Client: What surface of the target does this antibody Fv cover?

Consultant: A mostly helical face, with neighboring loops and a little strand, of an OmpR/PhoB-type domain-containing protein from Saccharothrix. Every structure and outcome here is computed, and nothing is measured.

Client: The target sequence is: MWRNGAVIELKLSPENHTVTTPDGARARLTPAEFRVLAYLLANRGRVLTVEEITTATGVRCIRSAVSKLRYKLGPARLLIHGVYGIGYLLREHV

The starting Fv is: VH: QVQLVESGGGVVQPGGSLRLSCAASGFTFSDYVMHWVRQVPGKGLEWVAIIGTGESLKYYADSVQGRFTISRDNSKKTLFLRMNSLRAEDTAVYYCAKQSRLHFSLDYWGQGTLVTVSS VL: DIQMTQSPSTLSASVGDRVTITCRASQGIDDLLAWYQQKPGKAPKLLIYKASSLQSGVPSRFSGSGSGTEFTLTITSLQPEDFATYYCQQGLLKLTFGQGTKVEIK

Predicted starting complex, target first:
């Protein structure tokens, strides 16, 4: 359970392409997944279009990468919010 | 015209502290990831820190981890670097740099501010 | 951390020459490689991003190639204004620069 109102920190390791959640759970990401998550995290709190994410990351199928990210993030998947018809938002809080 | 103007450099003693500022204009500052990069006079470039468009993403070079803090005030269009426990090897010109939204590279740089750490 | 090694450290060339600078990564970095030009007393200027994409406003005599661990910056006809130091850079969260290549005009 995450604490009320606190920013949920995701720790990315560029060397290993891993993400660690506050509960200490760690997941290995593919290069595509890592680029997408890094971009979402760097722009946290802003709605990003699929086109913007594609352009910045070079990842062609953003929906697939996000689906895999959500699976690997477990409970932290709730931070990735799909904005219908537009793109994605990485929230600071659940 | 994109402009980045660093300030706050100067001479400090080892163990001292300093706060650098970078004033941004000519773009929507709050939309862009920002970096600090430093360069010892006559030497190469060394990346120092990154901050996301808000305060939730910050990473540091190992050489400064635990001593430096990157921050930003989006309402004032200003990037900051608080430097504590300064060492002689921190002597450098410090550049503020803007990351592109189209890629991960640094498309605009300020002209830098000199920090000198000497007794 | 990923190490970036540039070669040569210094290069002397004449106007009109084809100049090639190499950058090597200690491990694979895909195409996440940028090239910068820095003239004395000036801030660096972005030339190439994503290994081979030319930044807006950069002359077409500059080109980049490579992926994985080996990357090359090429100037096809060296001009007097190209006298500068060139840096490669990798990364998307934590960045690493090469040590630089100084291009001197004979």
């Amino acid at each position: 359970m995450w604490r009320n109102g606190a920013v949920i920190e995701l720790k990315l390791s560029p060397e290993n392409h891993t993400v660690t959640t506050p509960d200490g759970a760690r997941a290995r990401l593919t290069p595509a997944e890592f680029r997408v998550l890094a971009y979402l995290l760097a722009n946290r709190g802003r709605v990003l279009t699929v086109e913007e994410i594609t352009t910045a990351t070079g990842v062609r199928c953003i929906r697939s990468a996000v689906s895999k990210l959500r699976y690997k993030l477990g409970p932290a998947r709730l931070l990735i919010h799909g904005v219908y018809g537009i793109g994605y938002l990485l929230r600071e809080h659940v | 015209q994109v402009q980045l103007v660093e300030s706050g450099g100067g001479v400090v003693q080892p163990g001292g502290s300093l706060r650098l500022s970078c004033a941004a204009s000519g773009f929507t500052f709050s939309d862009y990831v920002m970096h600090w990069v430093r360069q010892v006079p006559g030497k190469g470039l060394e990346w120092v820190a990154i901050i996301g468009t808000g305060e939730s993403l910050k990473y540091y070079a190992d050489s400064v981890q635990g001593r430096f803090t990157i921050s930003r005030d989006n309402s004032k269009k200003t990037l900051f670097l608080r430097m504590n426990s300064l060492r002689a090897e921190d002597t450098a010109v410090y550049y503020c740099a803007k990351q592109s939204r189209l890629h991960f590279s640094l498309d605009y740089w300020g002209q830098g501010t000199l920090v000198t750490v000497s007794s | 951390d990923i190490q970036m090694t540039q070669s040569p450290s210094t290069l002397s060339a004449s106007v009109g020459d084809r100049v090639t600078i190499t950058c090597r990564a200690s491990q694979g970095i895909d195409d996440l490689l940028a090239w910068y030009q820095q003239k004395p007393g000036k801030a660096p200027k972005l030339l190439i991003y994503k290994a081979s994409s030319l930044q807006s406003g950069v002359p077409s005599r500059f080109s980049g190639s490579g992926s994985g661990t080996e990357f090359t910056l090429t100037i096809t006809s060296l001009q007097p204004e190209d006298f500068a130091t060139y840096y490669c850079q990798q990364g998307l969260l934590k960045l690493t620069f090469g040590q630089g290549t100084k291009v001197e005009i004979k």

Consultant: HC and LC mark the binder's heavy and light chains, and residues without either label belong to the target. Numbering is sequential along each chain. Each variant is compared with the parent sequence, the best design so far.

Client: What does HC D31Y + LC L92I do?

Consultant: It is predicted to be helpful and becomes the parent sequence. In CDR-H1, HC Asp31 only grazes Asn43 and Arg46, whereas the tyrosine rests against Arg46, as aromatic rings often do with arginine. LC Ile92 keeps leucine's contacts with Phe34 and Arg35. Either mutation could be responsible.

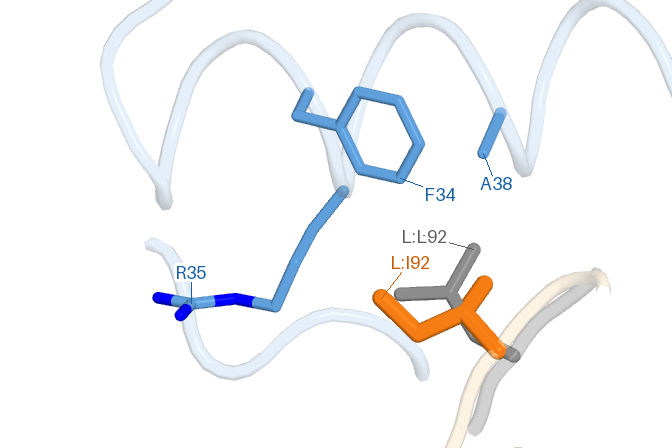
LC L92I beside Phe34, Arg35 and Ala38, with the old side chain gray, the new one orange and target residues blue. Each close-up shows one of several predicted models, with close polar atoms joined by dashes; the discussion ignores those that don't recur across predictions.

Client: And HC S56P + HC L102V?

Consultant: Computed binding goes down sharply. In CDR-H2, proline loses serine's faint contacts with Leu41 and Arg44, and HC Thr53 comes off Asn43, perhaps because proline constrains the loop. In CDR-H3, valine still meets Thr55, as leucine does.

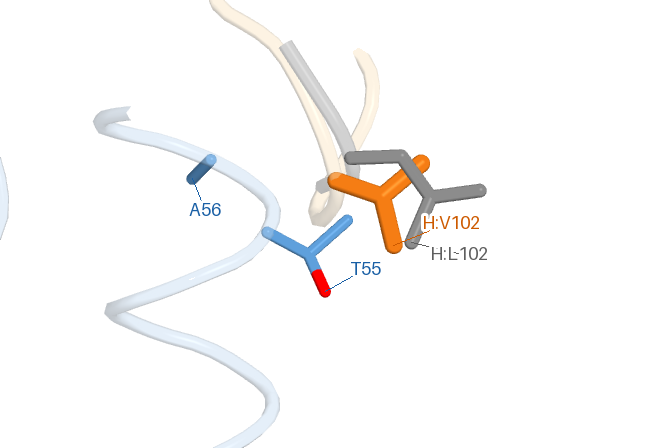
HC L102V with target Thr55 and Ala56.

Client: How about HC G54K + HC L102M?

Consultant: This pair is computed to be favorable, and both mutations carry forward. HC Gly54 has no stable partner, but lysine's long side chain reaches Glu92 and lies against it. Methionine preserves the Thr55 contact. The added reach may help, though methionine's flexibility could too.

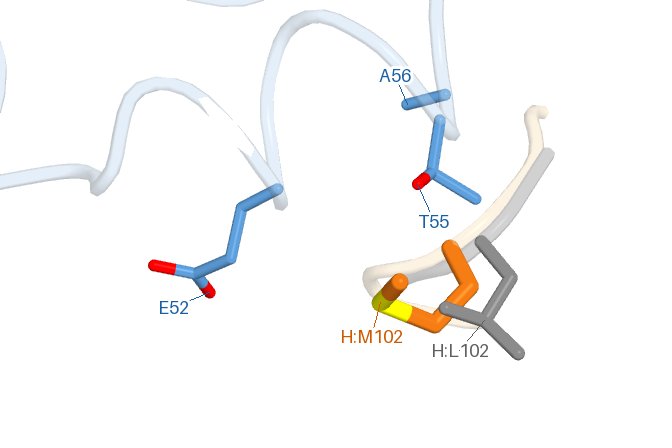
HC L102M near target Glu52, Thr55 and Ala56.

Client: What happens with HC S56N + LC D30I?

Consultant: It is predicted to be very harmful. HC Asn56 replaces serine's glancing contacts with a hydrogen bond to the Leu41 backbone, and HC Lys54 gains a salt bridge to Glu92. However, LC Asp30's salt bridge to Arg35 becomes simple packing, a loss that may outweigh both gains.

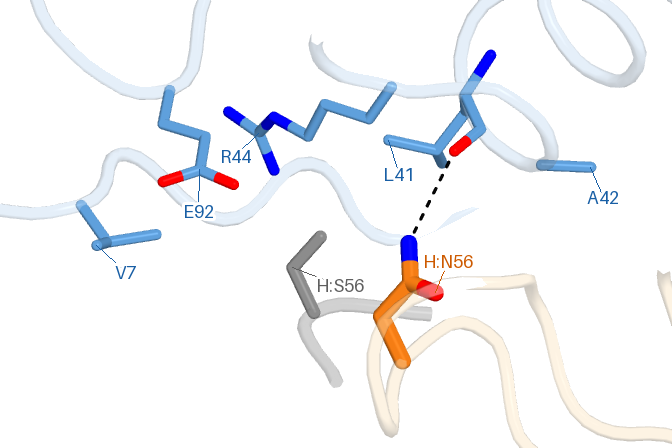
HC S56N among target Val7, Leu41, Ala42, Arg44 and Glu92.

Client: And HC L57S + HC R101S?

Consultant: Computed binding goes down steeply, and the variant cannot be placed reliably. In the parent sequence, HC Leu57 covers Leu41 and Ala42, while HC Arg101 forms a salt bridge with Glu52. Small, neutral serines probably replace neither interaction.

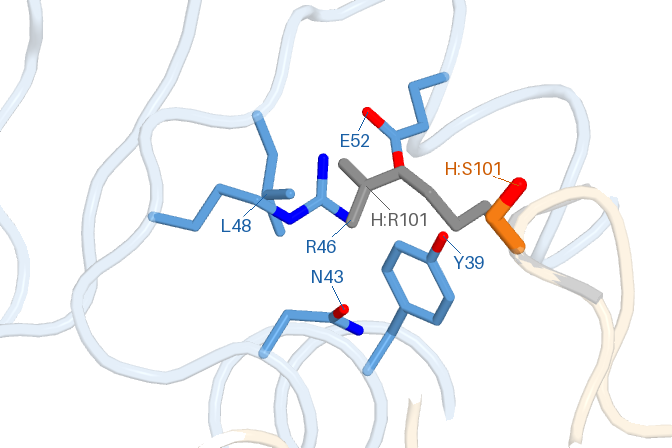
HC R101S near target Tyr39, Arg46 and Glu52.

Client: What about HC S56D + HC R101L?

Consultant: That is computed to be strongly unfavorable. HC Asp56 gains a salt bridge to Arg44. HC Leu101 keeps the backbone hydrogen bond to Tyr39 but cannot pair with Glu52's charge, and LC Lys94 leaves Pro14. The new bridge apparently does not compensate.

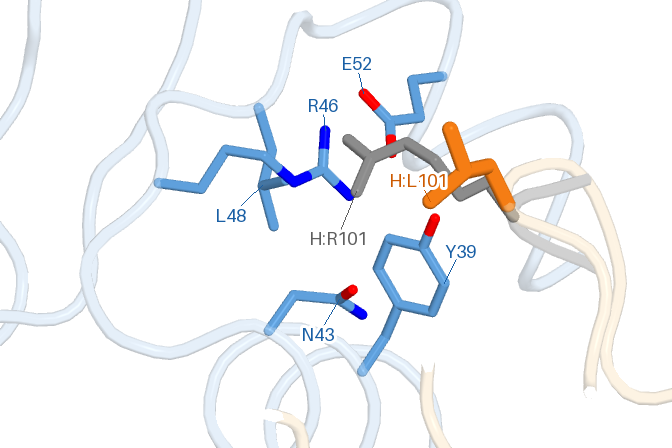
HC R101L near target Tyr39, Arg46 and Glu52.

Client: How does HC G52M + LC K50N fare?

Consultant: It is predicted to be very harmful, with no dependable model of the complex. HC Gly52 sits just beside Ala42, where methionine may not fit. Asparagine may also be too short to keep LC Lys50's hydrogen bond to the Thr55 backbone.

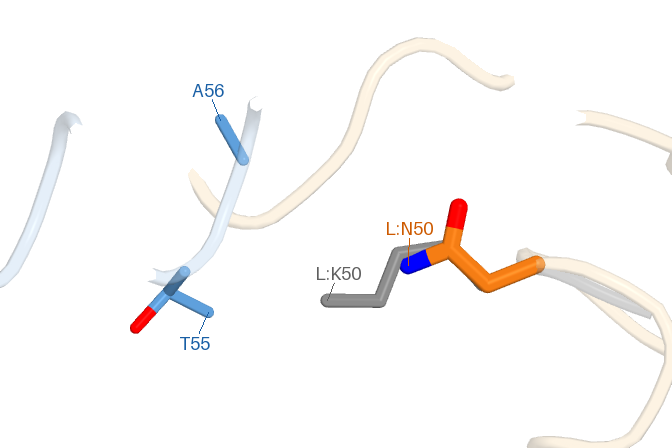
LC K50N, overlaid on the parent sequence's pose, with target Thr55 and Ala56.

Client: And HC Y31W + HC F104G?

Consultant: Computed binding goes far down, leaving the new contacts uncertain. Glycine removes the ring that HC Phe104 sets against Tyr39 and Thr57, plausibly opening a cavity. A bulkier tryptophan beside Arg46 could contribute.

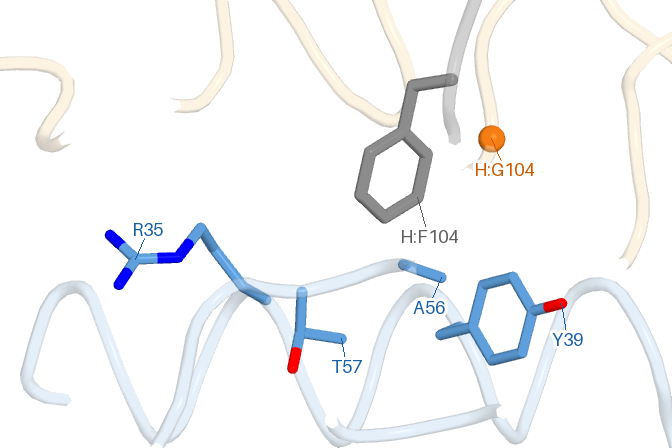
HC F104G with target Arg35, Tyr39, Ala56 and Thr57.

Client: What comes of HC L57R + LC L32M?

Consultant: The pair is computed to be highly unfavorable, and its placement is unresolved. Arginine would bring charge to the nonpolar Leu41 and Ala42 patch. Replacing LC Leu32, which starts out against Arg35, may matter as well.

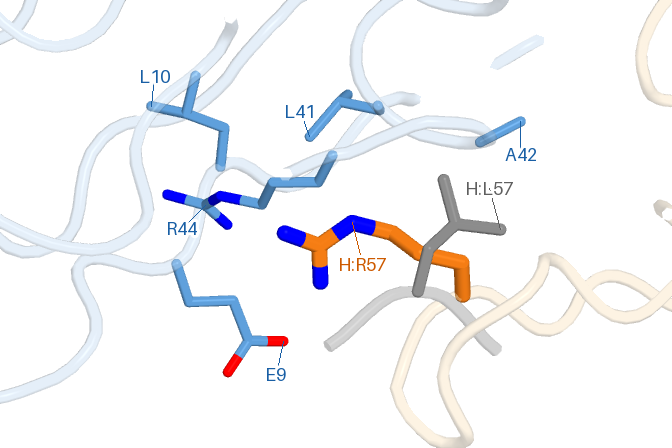
HC L57R near target Leu41, Ala42 and Arg44.

Client: And HC V33Y + HC T53N?

Consultant: This is predicted to be severely harmful, with no trustworthy pose. HC Val33 touches Ala42, while HC Thr53 hydrogen-bonds to the backbones of Ala42 and Arg44. Such a close approach probably leaves little room for larger side chains.

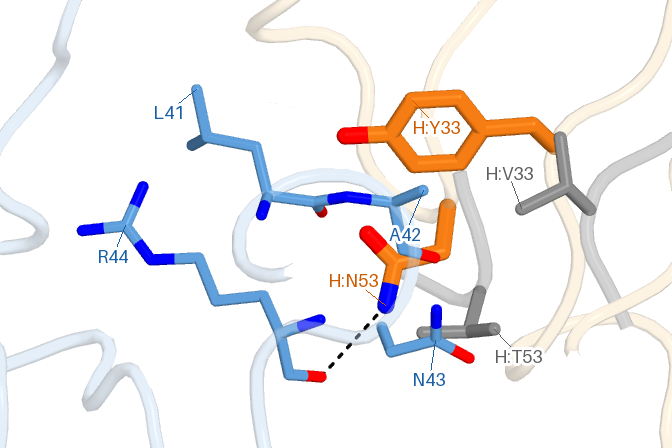
HC V33Y + HC T53N with target Leu41, Ala42, Asn43 and Arg44.

Client: What about LC I92F + LC L93V, in CDR-L3?

Consultant: Computed binding goes down markedly. LC Phe92 keeps Arg35 but trades Phe34 for Thr57, which HC Phe104 loses. LC Val93 keeps Pro14 and gains Phe34, but gives up Leu12 and Ala38. HC Asp62 also nears the like-charged Glu15. The reshuffled packing seems a poorer fit.

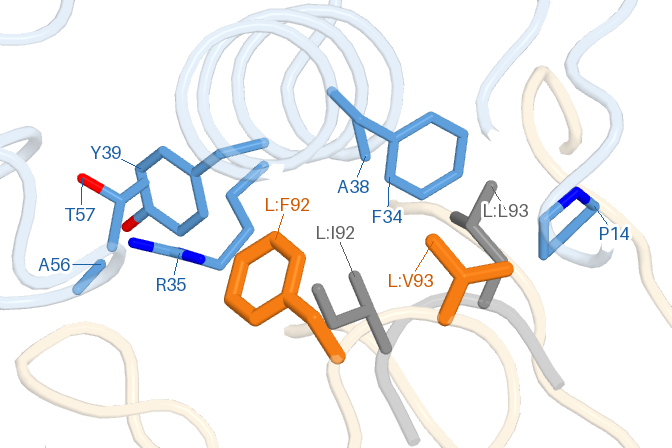
LC I92F + LC L93V with target Pro14, Phe34, Arg35, Ala38 and Thr57.

Client: And HC Y31E + HC R101G?

Consultant: It is computed to be strongly unfavorable. Glutamate only skims Arg46, where tyrosine packs. Glycine retains the backbone bond to Tyr39 but drops the Glu52 salt bridge and may loosen the loop. New contacts from HC Ser56 to Leu41 and Arg44 appear insufficient.

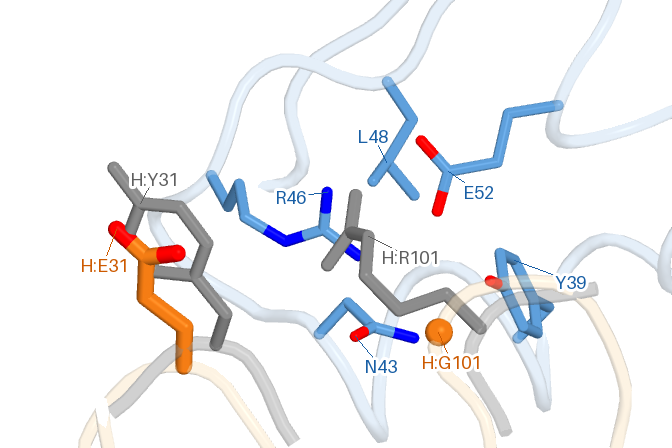
HC Y31E + HC R101G near target Tyr39, Asn43, Arg46 and Glu52.

Client: What does HC Y31D + HC S100G give?

Consultant: Computed binding goes up, making this the parent sequence. The restored aspartate lies against Arg46, and neither residue at HC position 100 has a lasting target contact. HC Lys54 now packs against Arg44, and HC Ser56 hydrogen-bonds to it. HC Arg101 loses its Tyr39 bond and touches Glu52 without a salt bridge, while HC Phe104 leaves Thr57.

Glycine may let CDR-H3 settle differently, but the contacts do not clearly explain the gain. They do suggest that HC Arg101 offers more than a salt bridge.

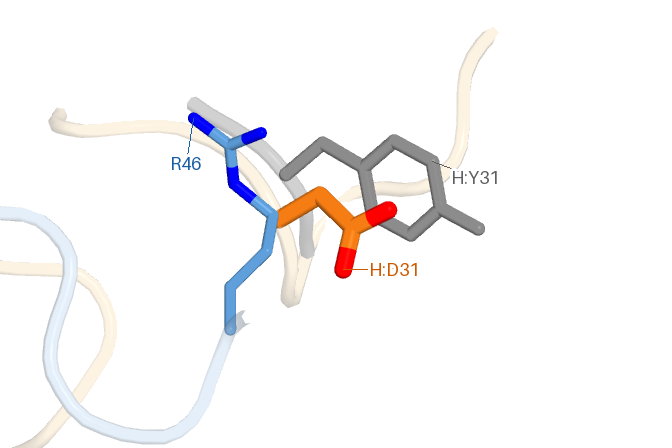
HC Y31D beside target Arg46.

Client: And HC D31K + HC L57Y?

Consultant: It is predicted to be harmless but no improvement, so the parent sequence stays. Lysine still meets Arg46 despite the charge reversal, and tyrosine covers Leu41 and Ala42 like leucine. HC Tyr59 loses Pro14 and LC Leu93 loses Ala38, with no evident net cost.

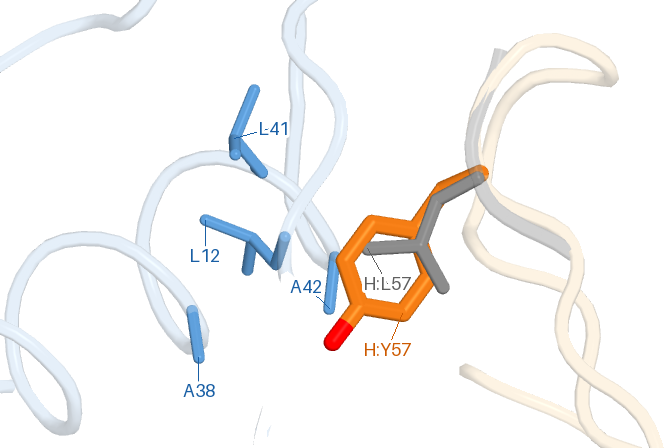
HC L57Y with target Leu12, Ala38, Leu41 and Ala42.

Client: How about HC T53D + HC S56K?

Consultant: The variant is predicted to be very harmful. Aspartate keeps the main-chain bond to Ala42 and a bond to Arg44, but loses threonine's second bond to Ala42, presumably for lack of a hydroxyl donor. Lysine gives up serine's Arg44 bond and merely brushes Val7 and Glu9. Extra packing elsewhere does not rescue it.

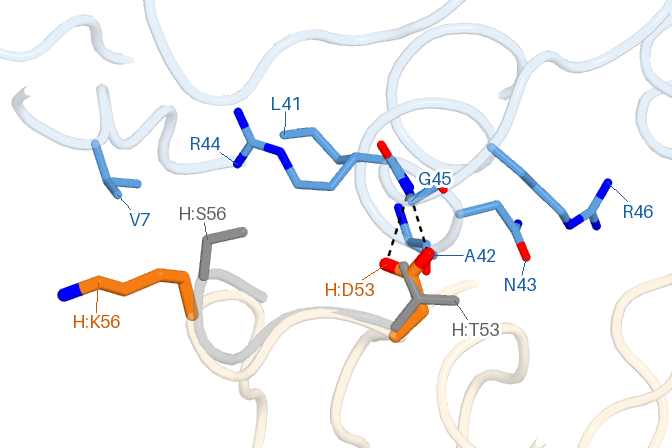
HC T53D + HC S56K near target Val7, Ala42, Asn43 and Arg44.

Client: And HC T53I + LC I92P?

Consultant: Computed binding goes down. HC Ile53 retains the main-chain bond to Ala42 and touches Asn43 and Arg44, but loses threonine's other hydrogen bonds. HC Lys54's packing and HC Ser56's bond disappear too, suggesting that threonine positions the loop. LC Pro92 keeps Phe34 but loses Arg35, which LC Leu32 picks up.

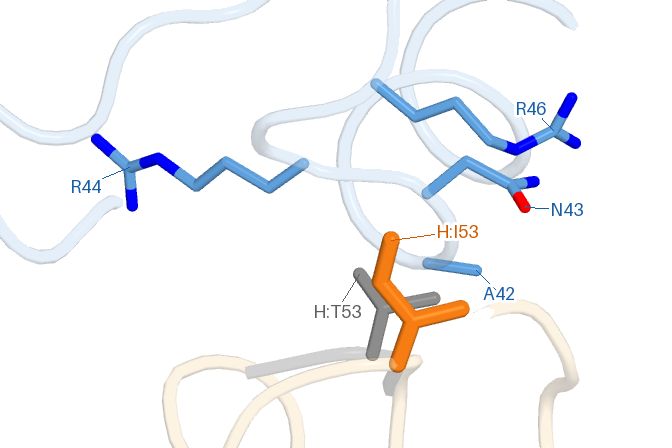
HC T53I with target Ala42, Asn43, Arg44 and Arg46.

Client: What about HC T53H + HC F104Y?

Consultant: It is computed to be highly unfavorable, and no reliable arrangement emerges. Histidine may crowd the backbone that threonine bonds to, while tyrosine's added hydroxyl may fit poorly where HC Phe104 meets Tyr39 and Ala56.

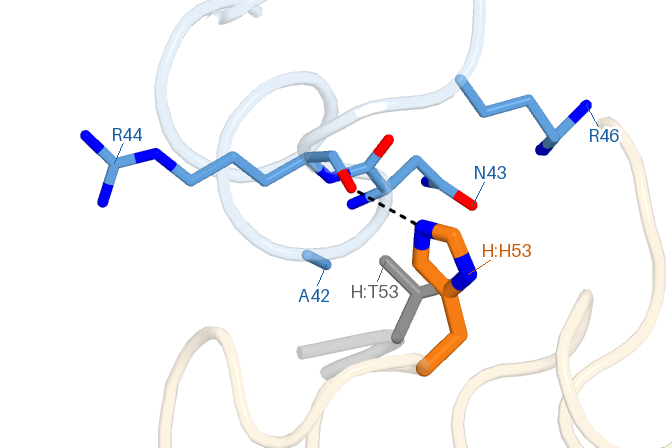
HC T53H with target Ala42, Asn43, Arg44 and Arg46.

Client: Which design is best overall?

Consultant: The one carrying HC G54K + HC S100G + HC L102M + LC L92I, with HC Asp31 restored. Its predicted binding is far better than the start's, and its interface is modelled with confidence.

Its sequence is: VH: QVQLVESGGGVVQPGGSLRLSCAASGFTFSDYVMHWVRQVPGKGLEWVAIIGTKESLKYYADSVQGRFTISRDNSKKTLFLRMNSLRAEDTAVYYCAKQGRMHFSLDYWGQGTLVTVSS VL: DIQMTQSPSTLSASVGDRVTITCRASQGIDDLLAWYQQKPGKAPKLLIYKASSLQSGVPSRFSGSGSGTEFTLTITSLQPEDFATYYCQQGILKLTFGQGTKVEIK

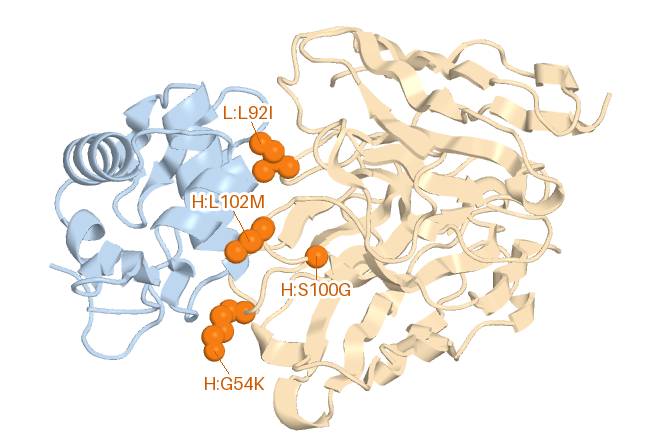
The whole final complex, with the target pale blue, the binder pale orange and side chains that differ from the start as orange spheres.

Client: So what does this target want from a binder?

Consultant: The predictions favor small hydroxyl side chains, HC Thr53 and HC Ser56, along the stretch from Ala42 to Arg44, with HC Lys54 reaching Glu92. They favor nonpolar or aromatic packing from HC Leu57 on Leu41 and Ala42, HC Met102 on Thr55, HC Phe104 on Tyr39, LC Ile92 on Phe34, and LC Leu93 on Leu12, Pro14 and Ala38. The favored polar partners are LC Asp30 for Arg35, LC Lys50 for the Thr55 backbone and a long HC Arg101 beside Glu52.

HC position 31 looks tolerant, and HC position 57 appears to accept tyrosine. Because the mutations come in pairs, individual preferences remain inferences. With that caution, the predictions argue against crowding Ala42 from HC positions 33 and 52, replacing HC Thr53 or HC Ser56, removing LC Asp30's charge, or trimming HC Arg101 and HC Phe104.